# Nanobody variants against a histidine phosphatase family protein

The nanobody covers a largely helical patch on a histidine phosphatase family protein from Chloroflexota. Leucine, alanine and proline make much of this surface nonpolar, with strands, loops and a few charged side chains alongside.

Target: MGHPAAPGKEPHRWPAHLGEFYAHGSTHHLRIVTQTLLYLTTHAHTQAERSTGSAHWRLSMQGERQAEILAQQSFWAQVNRIILSSEPKTHLTVAPLLALRPLPVTVDARFDELIRPGWVEQYDEQVAQAFANPEEPAGDWEPARAALDRIVAGVADFCTRFAGQTLALVGHGLTLSLYRAHLLGQSHVVMDDWRRLSFAAVALVDPVAGRFLHDFQAVAGALPRGAAPPDLKK

Starting nanobody: QLQLVESGGGLVQAGGSMRLSCAASRNIGTSLVGWHRQAPGKQRELVAVIIYDVTYYADSVKGRFTISRDNTKNTVYLQMNSLKVEDTAVYYCAAVDFDDGERYWGQGTQVTVSS

All structures and effects on binding are computed predictions, not measurements. Numbering is sequential along each chain, with no antibody scheme. Each variant is made from the best design so far, called the reference.

At the start, the binder's CDR1 and CDR2 cover target His91, Leu92, Ala95 and their neighbours. In CDR3, Phe98 reaches the target's strands and Arg103 meets a loop.

## Leucine 32 to lysine, tyrosine 52 to glycine

This variant's affinity is estimated to be far lower than that of the starting reference. Binder Leu32 rests on target Ala95, while Tyr52 touches target Arg58, Pro88 and Leu92 and hydrogen-bonds to His91. The variant cannot be placed reliably. A charge against nonpolar surface and the missing ring are both plausible causes.

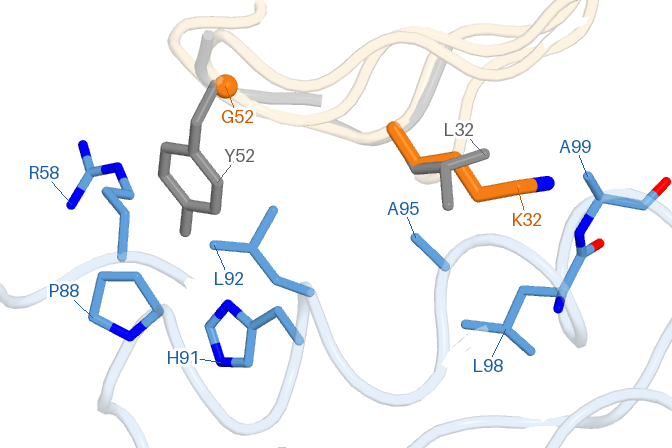
Leucine 32 to lysine and tyrosine 52 to glycine, overlaid on the reference pose, with old side chains gray, new ones orange and target residues, including His91 and Ala95, blue. Throughout, dashed lines are the polar contacts of just the one model drawn; a bond that most other predictions lack is treated as absent in the text.

## Isoleucine 51 to leucine, valine 54 to tyrosine

Benchmarked against the reference, this variant ranks far higher for predicted binding and replaces it. Binder Leu51 keeps target His91 and Leu92 but leaves Ala95. Where binder Val54 touches target Leu92, Tyr54 lies on Ala95 and Pro96, nonpolar surface that may suit a broad ring.

The pose also shifts. Binder Asp53 loses its salt bridge to target Arg58 and approaches the like-charged Glu64, and binder Arg103 loses its hydrogen bond to the target's Leu98 backbone.

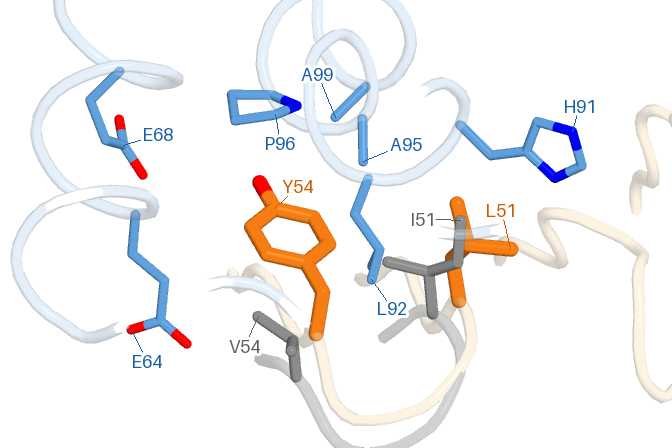
Isoleucine 51 to leucine and valine 54 to tyrosine, with target His91, Leu92, Ala95 and Pro96.

## Leucine 32 to phenylalanine, tyrosine 52 to phenylalanine

Two phenylalanines enter the binder, and the predicted outcome for binding is a decline. Phe32 meets target Ala95 and Leu98, as the leucine does. Binder Phe52 retains target Pro88 and Leu92 but loses Arg58 and His91. Without a hydroxyl it cannot hydrogen-bond to that histidine, which may contribute.

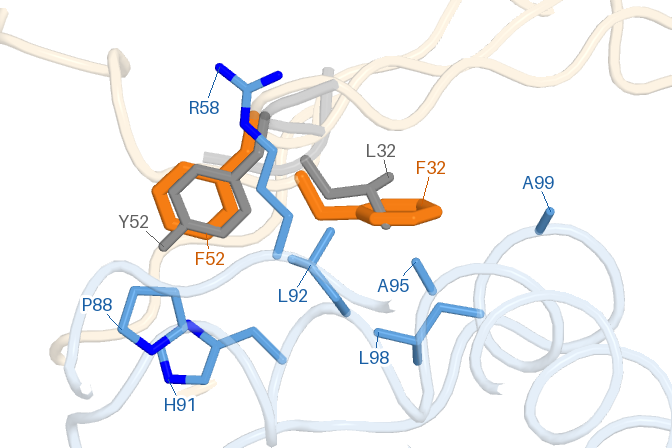
Leucine 32 and tyrosine 52 each to phenylalanine, with target Arg58, His91 and Ala95.

## Leucine 32 to valine, tyrosine 54 to phenylalanine

In modelled binding, the advantage goes to the reference by a wide margin. The shorter binder Val32 leaves target Ala95 and only grazes Leu98, while binder Phe54 still covers target Ala95 and Pro96. Binder Leu51 trades target Leu92 for Ala95, and binder Asp53 recovers its salt bridge. Thinner packing in CDR1 may outweigh that recovery.

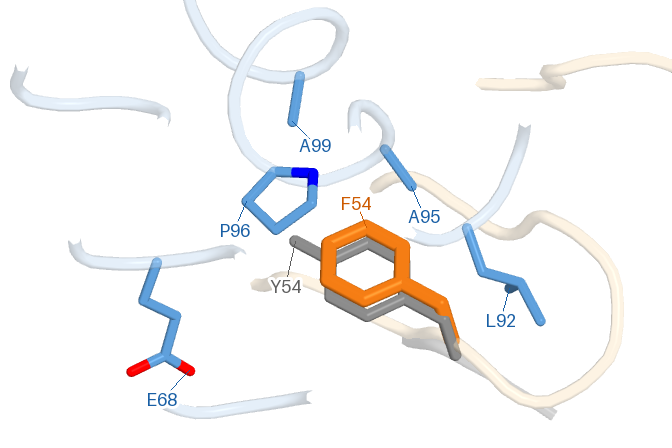
Tyrosine 54 to phenylalanine, with target Ala95 and Pro96.

## Tyrosine 54 to arginine, valine 96 to isoleucine

Affinity is estimated to be lower than the reference's. Binder Arg54 leaves target Ala95 and Pro96 for Leu92 and a salt bridge with Glu64, and binder Tyr56 takes over the vacated surface. In CDR3, Ile96 contacts target Leu98, whereas the valine only brushes Val105. These reasonable contacts do not explain the decline.

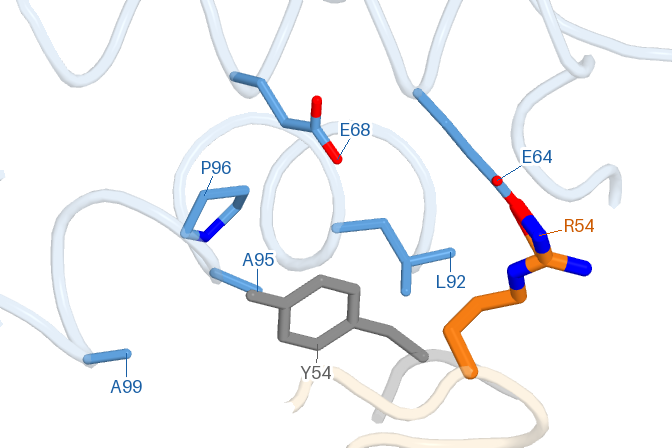
Tyrosine 54 to arginine, with target Glu64, Leu92, Ala95 and Pro96.

## Valine 49 to lysine, arginine 103 to lysine

Against the reference, the double lysine variant ranks far lower for predicted binding. Binder Val49 and Arg103 sit against target Ala99 and Pro102 respectively, and with both replaced no dependable pose emerges. Burying a charge beside the alanine could be costly, though the changes are not tested separately.

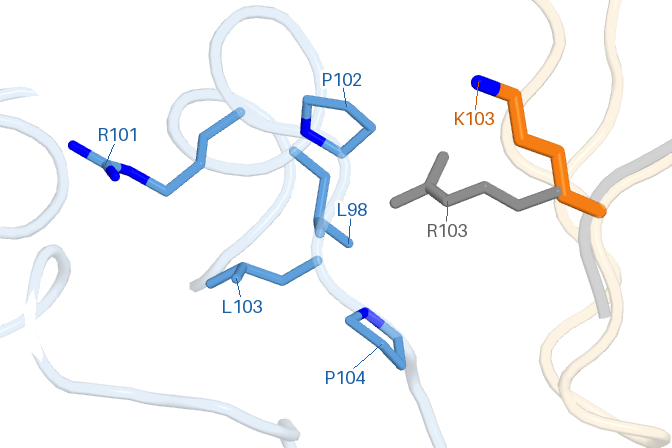
Arginine 103 to lysine, overlaid on the reference pose, with target Leu98, Arg101 and Pro102.

## Aspartate 53 to leucine, tyrosine 56 to methionine

With these two CDR2 changes, the predicted outcome is an improvement, and both are carried forward. Binder Leu53 removes the negative charge near target Glu64 and leans on Arg58, whose long side chain offers nonpolar surface. Binder Met56 touches target Pro96, where the reference's tyrosine touches Ala99 and Leu100. Binder Tyr54 adds contact with target Glu64, and binder Arg103 regains its bond to the Leu98 backbone. Relief of repulsion plausibly supplies part of the gain.

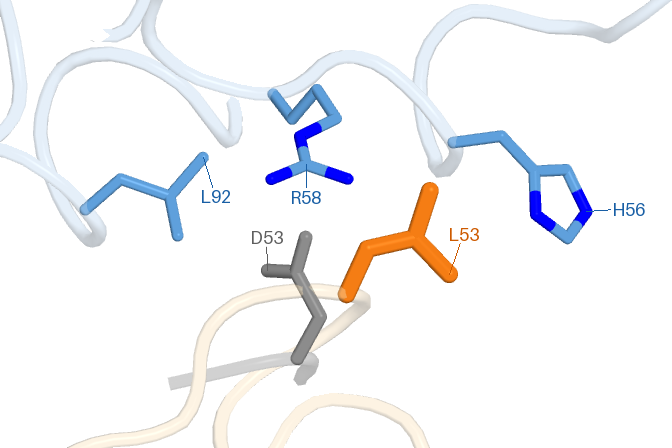
Aspartate 53 to leucine, with target His56, Arg58 and Leu92.

## Tyrosine 52 to isoleucine, tyrosine 54 to asparagine

The reference holds a large advantage in computed binding. Its Tyr52 covers target Pro88 and Leu92 and bonds to His91, while its Tyr54 spans target Glu64, Leu92, Ala95 and Pro96. The variant's placement is uncertain, perhaps because losing both rings removes too much CDR2 packing.

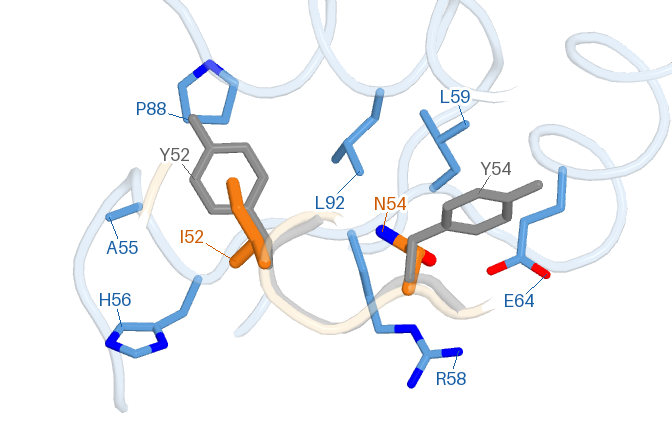
Tyrosine 52 to isoleucine and tyrosine 54 to asparagine, overlaid on the reference pose, with target Glu64, Pro88 and Leu92.

## Tyrosine 52 to lysine, tyrosine 54 to isoleucine

Estimated affinity falls far below the reference's. The same binder rings disappear from around target Leu92, and again there is no trustworthy pose. A flexible, charged chain and a compact, branched one seem unable to stand in for the aromatic pair.

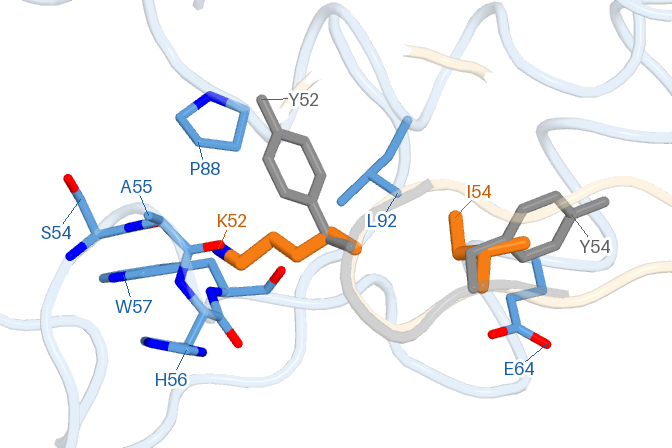
Tyrosine 52 to lysine and tyrosine 54 to isoleucine, overlaid on the reference pose, with target Glu64, Pro88 and Leu92.

## Leucine 53 to threonine, arginine 103 to tyrosine

This variant ranks below the reference for predicted binding. Binder Thr53 scarcely reaches target Arg58. Binder Tyr103 keeps the contact with target Pro102 and the bond to the Leu98 backbone, but lacks arginine's bond to the Arg101 backbone. A new backbone hydrogen bond between binder Gly101 and target Val105 apparently fails to compensate.

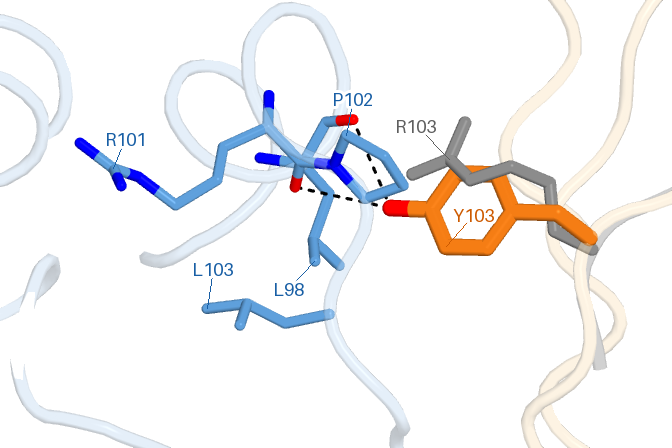
Arginine 103 to tyrosine, with target Leu98, Arg101 and Pro102.

## Tyrosine 54 to asparagine, methionine 56 to tryptophan

These changes bring an improvement in predicted binding, and the variant becomes the reference. Binder Asn54 gives up target Ala95 and Pro96, keeps Leu92, and hydrogen-bonds to Glu64 and the Leu59 backbone. Where methionine touches only target Pro96, binder Trp56 also covers Leu59, Glu64, Ala67, Glu68 and Ala95, and bonds to the Glu64 backbone.

The changes look complementary: tryptophan takes over nonpolar surface from tyrosine, while asparagine serves the polar edge. Asn54 fares poorly in the earlier pairing with Ile52, so its value may depend on its neighbours.

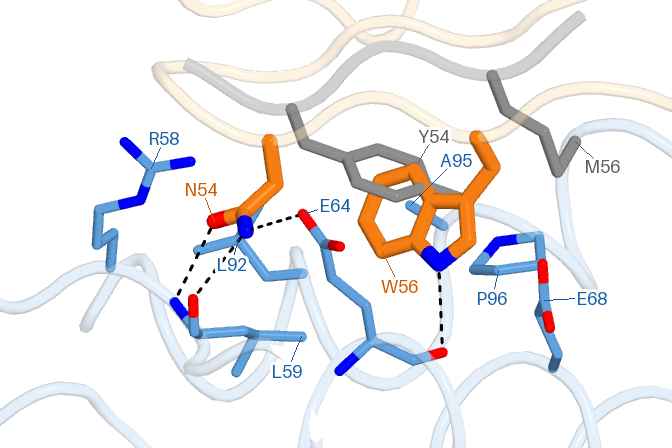
Tyrosine 54 to asparagine and methionine 56 to tryptophan, with target Leu59, Glu64, Ala95 and Pro96.

## Tryptophan 56 to tyrosine, phenylalanine 98 to asparagine

Modelled binding strongly favors the reference. There, binder Trp56 bridges helical surfaces and Phe98 nestles among target Leu84, His91, Leu98 and Val105. The variant finds no convincing pose. A smaller ring at one site and a polar amide at the other probably weaken the packing.

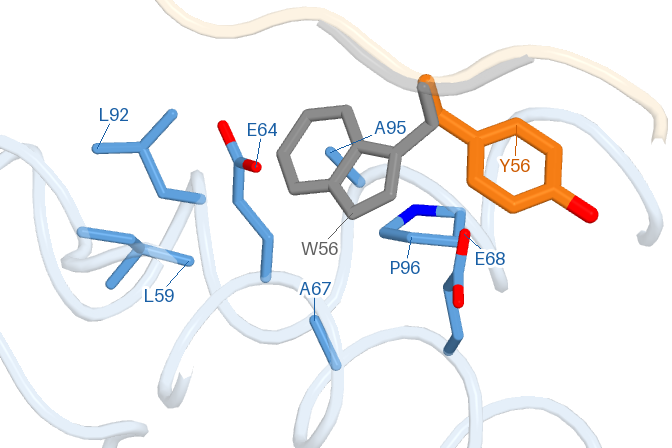
Tryptophan 56 to tyrosine, overlaid on the reference pose, with target Leu59, Glu64, Ala67 and Pro96.

## Tryptophan 56 to isoleucine, arginine 103 to tryptophan

Affinity is estimated to be far lower than the reference's. Binder Ile56 retains only target Ala95 and Pro96. Binder Trp103 lies against target Leu98 and Pro102 and bonds to the backbone of target Leu103 instead of Leu98 and Arg101. The pose shifts, and binder Asn54 loses its bond to target Leu59, although binder Tyr52 gains one to His91. Reduced coverage at position 56 is a likely contributor.

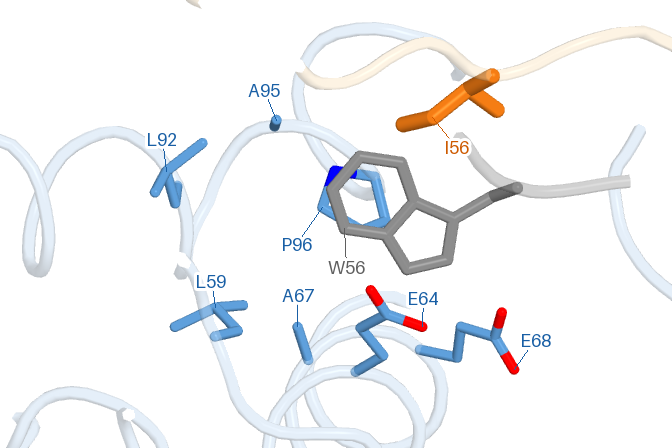
Tryptophan 56 to isoleucine, with target Leu59, Glu64, Ala95 and Pro96.

## Leucine 32 to glutamate, phenylalanine 98 to isoleucine

Compared with the reference, this variant ranks far lower for predicted binding. It has no reliable pose, so any explanation rests on the old contacts. Binder Glu32 would bring a charge against target Ala95 and Ala99, and binder Ile98 may underfill the phenylalanine's site.

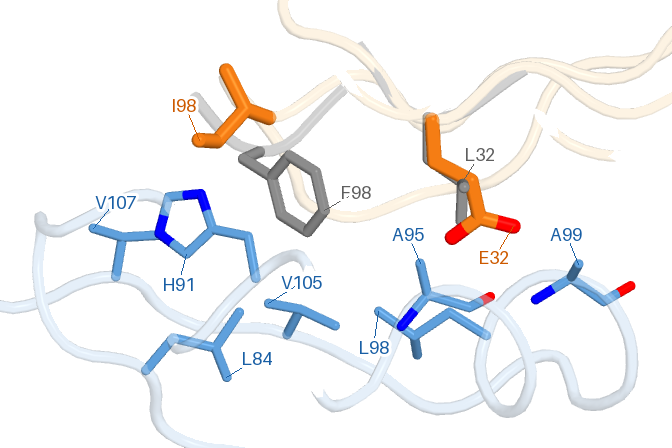
Leucine 32 to glutamate and phenylalanine 98 to isoleucine, overlaid on the reference pose, with target Leu84, Ala95, Ala99 and Val105.

## What the predictions favor

The best design is the variant with tyrosine 54 to asparagine and methionine 56 to tryptophan, which also carries Leu51 and Leu53. Its interface is confidently modelled, and it ranks far above the start for predicted binding.

Final nanobody: QLQLVESGGGLVQAGGSMRLSCAASRNIGTSLVGWHRQAPGKQRELVAVILYLNTWYADSVKGRFTISRDNTKNTVYLQMNSLKVEDTAVYYCAAVDFDDGERYWGQGTQVTVSS

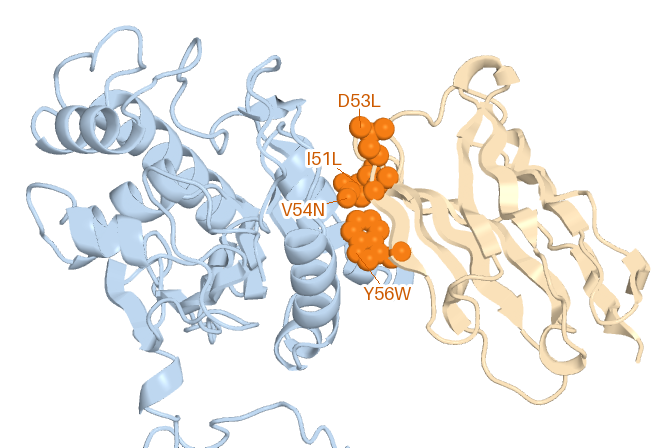
The final complex, with the target pale blue, the binder pale orange and side chains that differ from the start as orange spheres.

The predictions favor a nonpolar centre, with binder Leu32, Leu46, Val49 and Leu51 along the target's helical surface from His91 to Leu100. Around it they favor aromatic rings: binder Tyr52 on target Pro88 and Leu92, Trp56 between the target's Glu64 and Pro96, and Phe98 against its strands. At the edges, they favor binder Leu53 beside target Arg58, Asn54 bonding to target Glu64 when Trp56 accompanies it, and Arg103 bonding to the target backbone.

They disfavor charges at binder positions 32 and 49, replacing Tyr52 or Arg103, and shrinking Leu32, Trp56 or Phe98. Every variant pairs two changes, so these preferences for single positions remain inferences.